# Antibody Fv design against a MoaD/ThiS family protein

The target is a MoaD/ThiS family protein from Aerophobetes bacterium.

Target sequence: MPEVLVKFYAGLKEKIGKSEVAVKANNPKEAIDALKYKLGDNFSRWVLGKDGLIKDHYVFLVNEQIVNKENLNTKKLKEGDILHIFPPIAGG

Starting Fv, numbered sequentially along each chain: VH: QVQLVQSGAEVKKPGSSVKVSCKASGGNFSRSSISWVRQAPGQGLEWMGGIIILIGYTNYAQKFQGRVTITADESTSTAYMELSSLRSEDTAVYYCARGLRIVMGEMIFGVWGQGTMVTVSS VL: QSVLTQPPSVSGAPGQRVTISCTGGNSNIGSSFIVHWYQQLPGAAPKLLIYGNNKRASGVPDRFSGSQSGTSASLAITGLQADDEADYYCQSSDDFIEEAFFGGGTQLTVL

Predicted starting complex, target first:
């Protein structure tokens, strides 16, 4: 599995206590699952809803390309890719 | 290839606001990050804030939080910086600069506007 | 506290080599200390010279080079020319607070 860097933005950084975390994942959905394991409820409660799905209005970029929620499990990651996670800007 | 052209010099009174424009030509404006950097006369460069245009994400230096607003209009390929509650120490040249990447994690300012002199005096 | 310290001035004769240092504070310690360099000619906007510590921007001659070790970075200019007389700024960023920081600038005089 490729190693990727996950970067957090805005209030999400403060809530997690880190600006970035490295994970191994084949796609952004797997990266989110790895973050849930590594960071626990601090990550899960801010990013995931009660249904276990990503909360509304989160924005994901792989390098410089937006990845829609429906494509998180199909977008392929490569070694050294950067997954950017932006929390809701209006709710920020 | 990418060029940034800024609005003309302004003279303002203390307590007022100024809005400086930065029009981009060439490149893809929507896939840009734009930052604003100022330089008081005889002084160094000071980053004020920036915007990731594609997603409307803004961030401001703590010093300017509450006084600065950065916006972009994709239809005109123009970014704006508005600074309110002006003081004499806000007298400076204000530059817009385009980042090499669309995200602000690597703040590398590859293209600069010509600068806009803002003078705050009674 | 992200502070970048540069010498206020350096000088050199035509054809010589000069270096300009840029030293980060304690909060810049580690593998994430990345510095970019800008040239500002008199009356002009800044121009990117070096990014990512050691990569030259397009059109920048190879007599300009950058290096980094620990919390310190250096811009080297070889074959010094009169047109190199300018102010030089280093710049870094802090990903947690999402701010860019410039050094105080270094005035290069060519004697």
């Amino acid at each position: 599995m490729p190693e990727v860097l996950v970067k957090f933005y805005a209030g999400l950084k403060e809530k997690i206590g880190k600006s970035e975390v490295a994970v191994k994942a084949n796609n952004p959905k797997e990266a989110i699952d790895a973050l849930k394991y590594k960071l626990g409820d601090n990550f899960s409660r801010w990013v995931l809803g009660k249904d276990g799905l990503i909360k509304d209005h989160y924005v994901f970029l792989v390098n410089e390309q937006i990845v829609n929620k429906e494509n998180l499990n199909t977008k392929k990651l490569k070694e050294g890719d950067i997954l950017h996670i932006f929390p809701p800007i209006a709710g920020g | 290839q990418v060029q940034l052209v800024q609005s003309g010099a302004e003279v303002k009174k203390p307590g007022s606001s100024v809005k400086v424009s930065c029009k981009a030509s060439g490149g893809n404006f929507s896939r840009s990050s734009i930052s604003w950097v100022r330089q008081a006369p005889g002084q160094g460069l000071e980053w004020m804030g920036g915007i990731i245009i594609l997603i409307g994400y803004t961030n401001y230096a703590q010093k300017f939080q509450g006084r600065v607003t950065i916006t972009a209009d994709e239809s005109t390929s123009t970014a704006y910086m508005e600074l309110s509650s002006l003081r004499s120490e806000d007298t400076a040249v204000y530059y817009c600069a385009r980042g090499l990447r669309i995200v602000m994690g690597e703040m590398i300012f590859g293209v600069w506007g010509q600068g806009t002199m803002v003078t705050v005096s009674s | 506290q992200s502070v970048l310290t540069q010498p206020p001035s350096v000088s050199g004769a035509p054809g010589q080599r000069v270096t300009i240092s840029c030293t980060g504070g304690n909060s810049n310690i580690g593998s994430s200390f990345i510095v970019h360099w800008y040239q500002q000619l008199p009356g002009a906007a800044p121009k990117l010279l070096i990014y990512g510590n050691n990569k030259r921007a397009s059109g920048v001659p190879d007599r300009f080079s950058g290096s980094q070790s620990g919390t310190s970075a250096s811009l080297a200019i070889t074959g010094l020319q009169a047109d190199d007389e300018a102010d030089y700024y280093c710049q870094s960023s802090d990903d947690f607070i999402e701010e860019a920081f410039f050094g105080g600038g270094t005035q290069l005089t060519v004697l």

All structures and outcomes here come from computation, and none is a measurement.

## Round 1: heavy E106W

Heavy E106W, in CDR-H3, is predicted to strengthen binding and is carried forward. Neither side chain makes lasting contact with the target, so the benefit is probably indirect, perhaps through the shape of the loop. The backbones of heavy V103 and M104 now hydrogen-bond to target E64, and heavy V103 reaches target F86. Meanwhile, heavy I52 loses its packing against target F86, as does heavy Y57 against target A10.

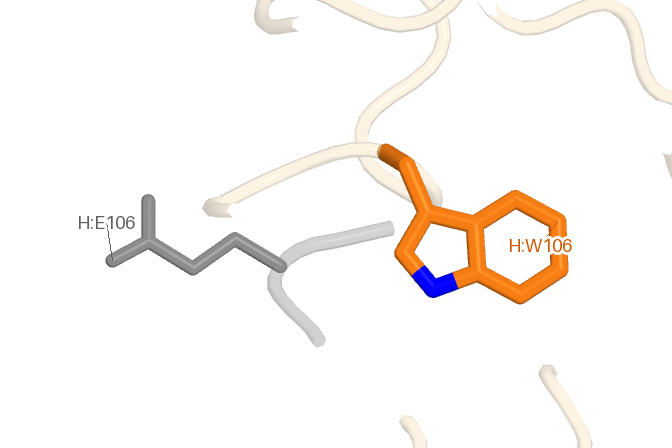
Heavy E106W with the old binder laid onto the new pose, old side chain gray and new orange; target residues, blue in other close-ups, are too distant to be drawn. These views use one predicted model apiece and draw its polar contacts as dashes; some don't hold up in repeat predictions, and the text doesn't count them.

## Round 2: light F96L and E98G

With light F96L and E98G in CDR-L3, predicted affinity falls sharply, and the parent sequence stays. In the parent, light F96 lies against target K13 and forms a backbone hydrogen bond with it. Light E98 makes a salt bridge to the same lysine and a hydrogen bond to the backbone of target A10. The variant cannot be placed reliably, but glycine has no side chain to replace the glutamate's bonds and may also loosen the loop.

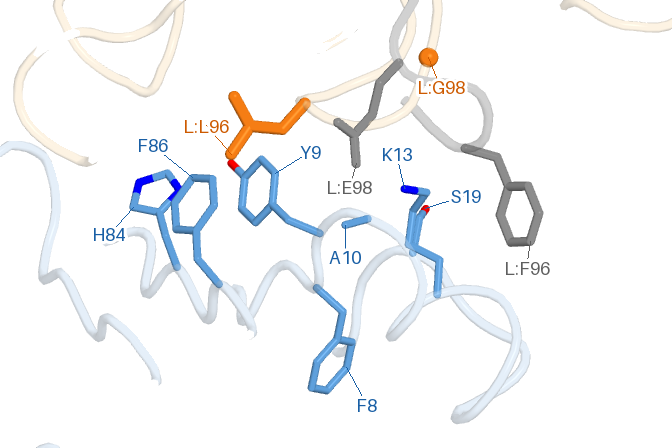
Light F96L and E98G laid onto the parent's pose, with target residues including Y9, A10 and K13.

## Round 3: heavy L54I and R101S

Heavy L54I and R101S together come out ahead in the prediction and join the parent sequence. In CDR-H2, isoleucine keeps the leucine's hydrophobic contact with target I66. In CDR-H3, arginine only rests against target E64, whereas serine also hydrogen-bonds to it.

New packing appears between heavy I55 and target V59, heavy Y57 and target A10, and heavy V103 and target L61. This suggests a closer overall fit, though neither change can be credited alone.

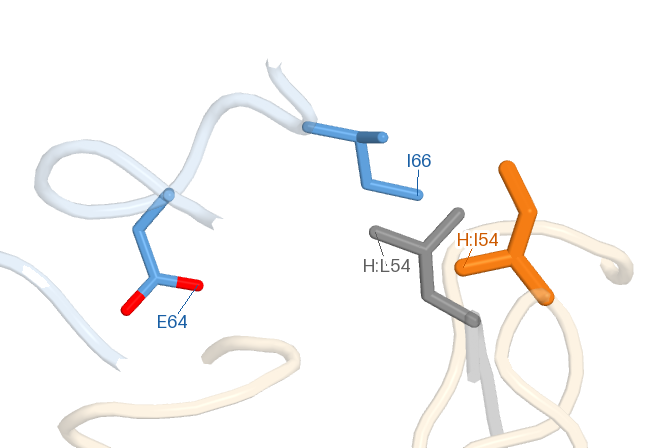
Heavy L54I beside target E64 and I66.

## Round 4: heavy V103I

Computed binding goes down with heavy V103I, so valine is kept. This CDR-H3 residue sits against target L61, H84 and F86 while its backbone bonds to target E64. Isoleucine preserves all of this and also presses on E64. No lost contact explains the result, although the extra carbon may crowd a site that valine already fills.

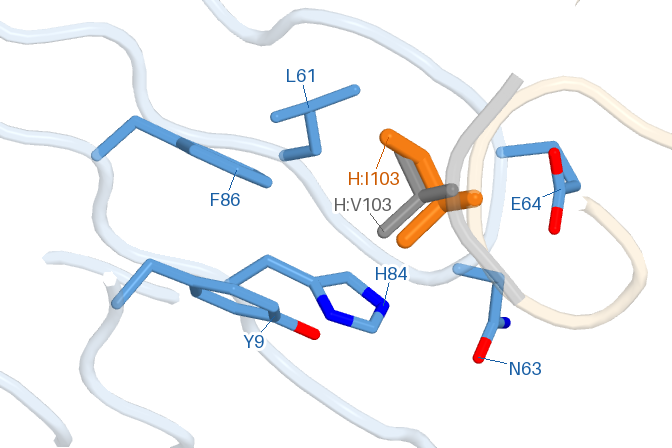
Heavy V103I among target residues including L61, E64, H84 and F86.

## Round 5: light F96L and E98Q

Pairing light F96L with E98Q is predicted to weaken binding, and the pair is dropped. Leucine retains the backbone bond to target K13 but loses the ring's packing there. Glutamine settles against target Y9, giving up both the salt bridge to K13 and the bond to the A10 backbone. Because glutamine is about the size of glutamate but neutral, the missing charge is a plausible cause.

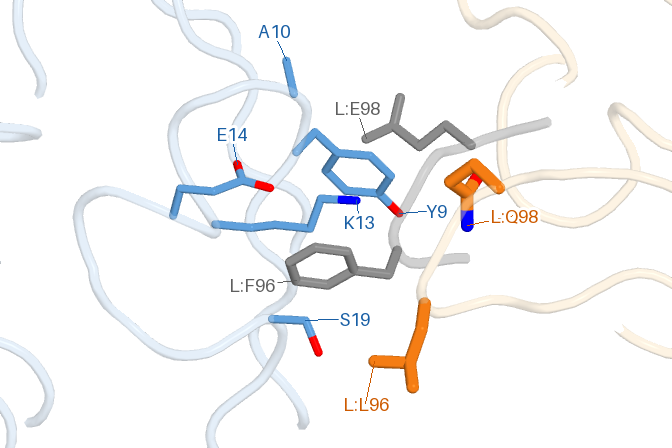
Light F96L and E98Q with target Y9, A10, K13, E14 and S19.

## Round 6: light F96L

On its own, light F96L leaves predicted affinity about level, and the parent sequence keeps phenylalanine. The backbone bond to target K13 again survives while the side-chain packing disappears, so the ring seems to add little. This points to light E98Q as the costly change in round 5, and suggests the same of light E98G in round 2.

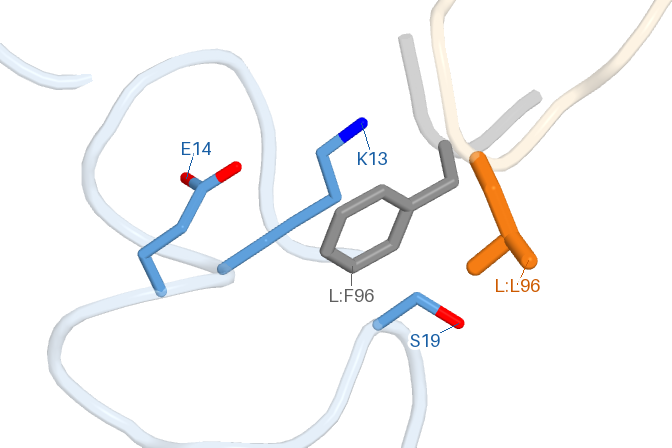
Light F96L near target K13, E14 and S19.

## Round 7: heavy I55W

Heavy I55W comes out far behind in the prediction and is discarded. The parent's isoleucine extends from CDR-H2 into a hydrophobic patch formed by target V59, I66 and F86. No dependable pose emerges with tryptophan. Its side chain is also hydrophobic, but the broad, rigid indole is probably too large for this space.

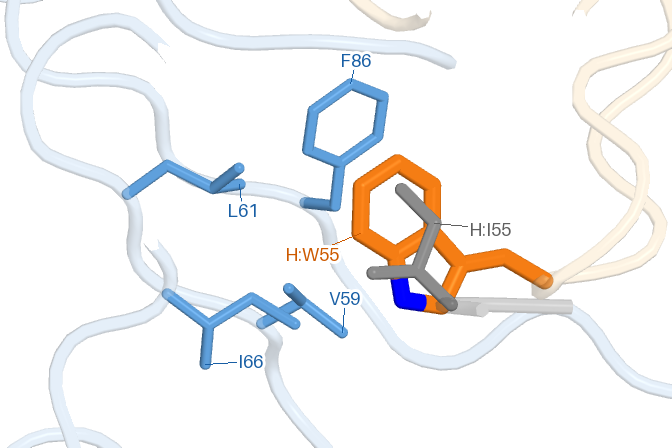
Heavy I55W with target V59, L61, I66 and F86.

## Round 8: heavy Y57V

Predicted affinity drops steeply with heavy Y57V in CDR-H2, so tyrosine stays. The tyrosine spans target A10, F86 and I89, while the shorter valine reaches only F86 and I89. Elsewhere, light E98 loses its bond to the target A10 backbone, and heavy M104 parts from target N63. The aromatic side chain may therefore help seat both chains, in addition to covering its own patch.

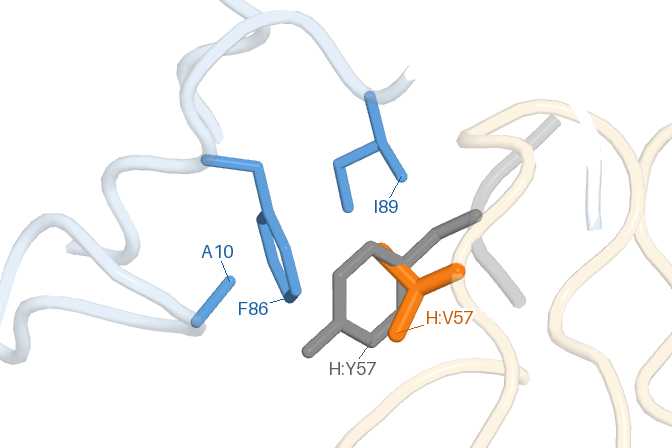
Heavy Y57V facing target A10, F86 and I89.

## Round 9: heavy L100I and I102L, light F96L

Computed binding goes up when heavy L100I and I102L are combined with light F96L, and all three enter the parent sequence. In CDR-H3, heavy position 100 has no persistent target contact before or after, and heavy 102 keeps its backbone bond to target E64. Light L96 holds the backbone bond to target K13 without the ring's packing.

The contact gained lies elsewhere, between heavy I55 and target L61. Since light F96L is neutral alone, the heavy changes may be adjusting how the loops sit, but their own contacts do not explain the gain.

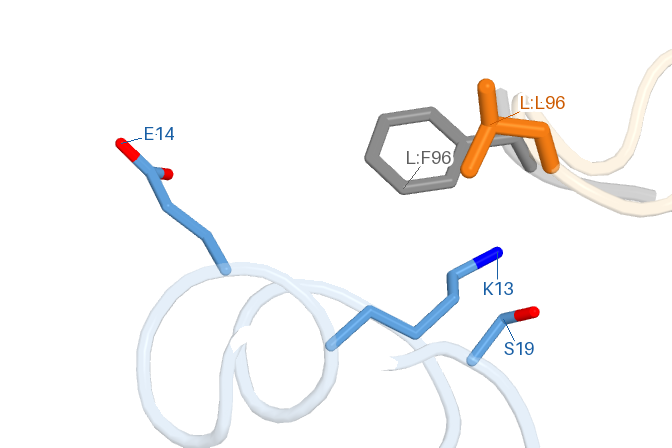
Light F96L alongside target K13, E14 and S19.

## Round 10: heavy Y57V and M104K, light E98L

The combination of heavy Y57V, heavy M104K and light E98L is predicted to weaken binding greatly and is not kept. Its pose is too uncertain to show new contacts. It removes the tyrosine covering target A10, F86 and I89, the methionine lying along target N63 and E64, and the carboxylate paired with target K13. Heavy Y57V is already very costly alone, so this round says little about lysine at heavy 104.

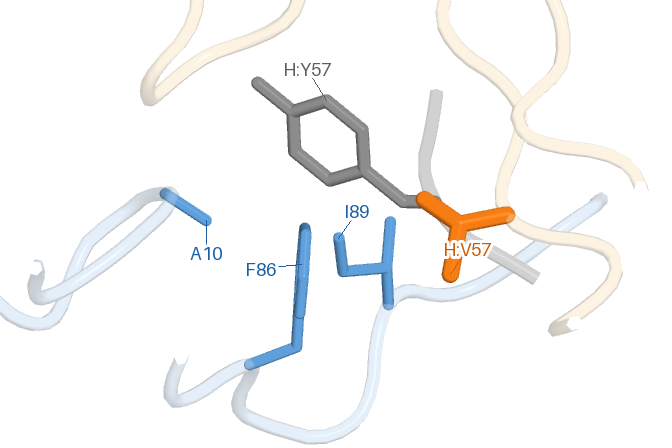
Heavy Y57V with target A10, F86 and I89.

## Round 11: heavy I52T, light I97L

Heavy I52T with light I97L lands far behind in the prediction, leaving the parent sequence in place. Heavy I52 in CDR-H2 only grazes target F86, and light I97 in CDR-L3 has no stable target contact. The variant yields no trustworthy pose, and the parent's contacts do not account for so large a loss. One or both isoleucines may support the shape of the binding loops.

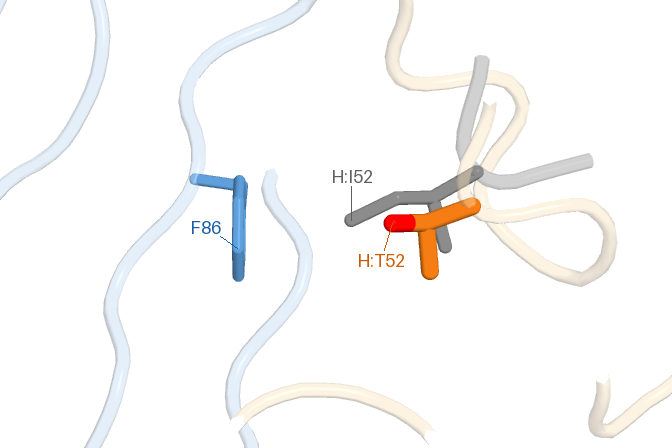
Heavy I52T next to target F86.

## Round 12: heavy S101G and M104I, light L96D

With heavy S101G, heavy M104I and light L96D, computed binding goes down markedly, and the set is rejected. Glycine lacks the serine's hydrogen bond to target E64 and merely brushes that residue. Heavy I104 keeps the backbone bond to target E64 and the contact with N63, but loses the methionine's packing against E64.

Light D96 retains the backbone bond to target K13 and adds a hydrogen bond to target S19. A looser hold on E64 may outweigh that addition, although the three effects cannot be separated.

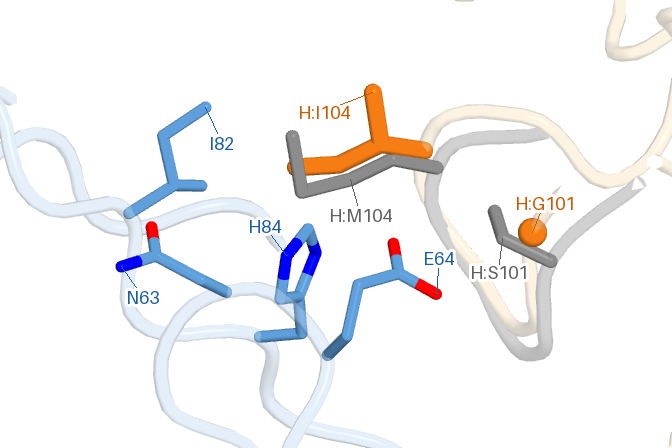
Heavy M104I and S101G with target N63, E64, I82 and H84.

## Round 13: heavy Y57D, light L96E

Predicted affinity falls a long way with heavy Y57D and light L96E, and neither is adopted. Aspartate touches target F86 but no longer reaches A10 or I89, while light E96 keeps the backbone bond to target K13. Heavy I55 comes away from target V59 and L61, and light E98 loses its bond to target A10, though heavy M104 gains contact with target I82. The resemblance to round 8 suggests that a short, charged side chain at heavy 57 suits this nonpolar surface poorly.

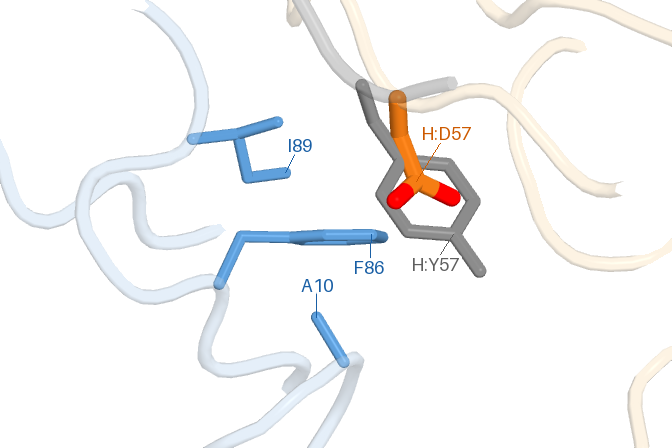
Heavy Y57D beside target A10, F86 and I89.

## Round 14: heavy I53V and M104E, light L96F

Heavy I53V, heavy M104E and light L96F are together predicted to weaken binding severely, so the parent sequence stands. Heavy 53 in CDR-H2 has no consistent target contact in either form. Heavy E104 loses the methionine's packing against target N63 and E64 and its backbone bond to E64, plausibly because the two glutamates repel. Light F96 keeps its backbone bond and lays its ring against target K13 and K18.

The binder also moves on the target. Heavy R31 meets target E64, and heavy Y57 trades target I89 for contact with Y9 and a bond to the A10 backbone. Heavy I55 leaves target V59, and heavy S101 no longer bonds to target E64.

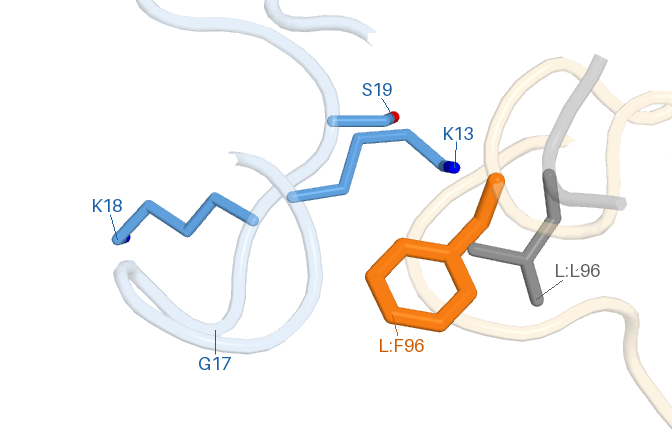
Light L96F with target K13, G17, K18 and S19.

## Round 15: heavy Y57L, S101R and M104R

Heavy Y57L, S101R and M104R send computed binding far down and are not carried forward. The variant has no reliable placement on the target. It gives up the ring over target A10, F86 and I89, the hydroxyl bonded to target E64, and the methionine along target N63 and E64. Arginines could complement that glutamate's charge, but their bulk, the loss of the ring, or both may outweigh any attraction.

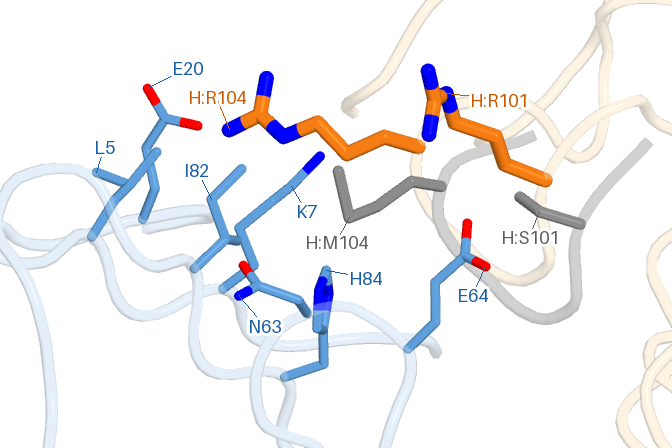
Heavy M104R and S101R with target residues including N63, E64, I82 and H84.

## The final design and what the target favors

The best design is that of round 9, with predicted binding far stronger than at the start. It carries heavy L54I, L100I, R101S, I102L and E106W, plus light F96L.

Final sequence: VH: QVQLVQSGAEVKKPGSSVKVSCKASGGNFSRSSISWVRQAPGQGLEWMGGIIIIIGYTNYAQKFQGRVTITADESTSTAYMELSSLRSEDTAVYYCARGISLVMGWMIFGVWGQGTMVTVSS VL: QSVLTQPPSVSGAPGQRVTISCTGGNSNIGSSFIVHWYQQLPGAAPKLLIYGNNKRASGVPDRFSGSQSGTSASLAITGLQADDEADYYCQSSDDLIEEAFFGGGTQLTVL

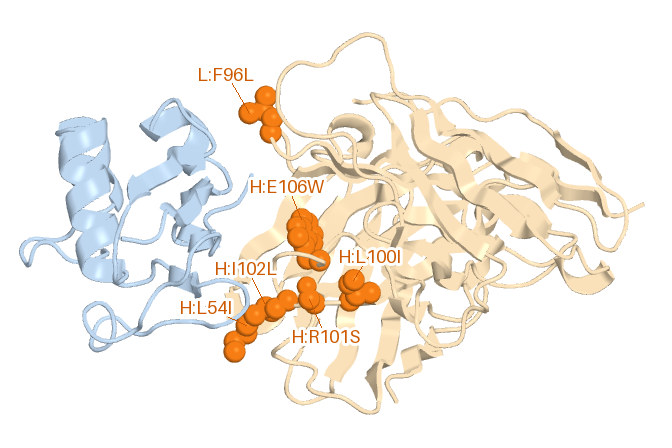
The final complex, with the target pale blue, the binder pale orange and side chains that differ from the start as orange spheres.

The predictions favor closely fitted hydrophobic side chains around target F86. These are isoleucine at heavy 55 against target V59 and L61, valine at heavy 103 against target L61 and H84, and tyrosine at heavy 57 reaching target A10 and I89. An aliphatic residue at heavy 54 covers target I66.

They also favor polar anchors. Target E64 is held by serine at heavy 101 and the backbone of heavy 102 to 104, with methionine at heavy 104 lying alongside. Acidic light D95 and E98 pair with target K7 and K13 respectively, though D95 is untested. Light 96 bonds through its backbone and accepts leucine or phenylalanine.

The predictions disfavor extra bulk at heavy 55 or 103 and a smaller residue at heavy 57. Combined changes also argue against removing the charge at light 98 or adding one at heavy 104. Positions with little target contact need care too: tryptophan is favored at heavy 106, and heavy I52 and light I97 are best left as they are.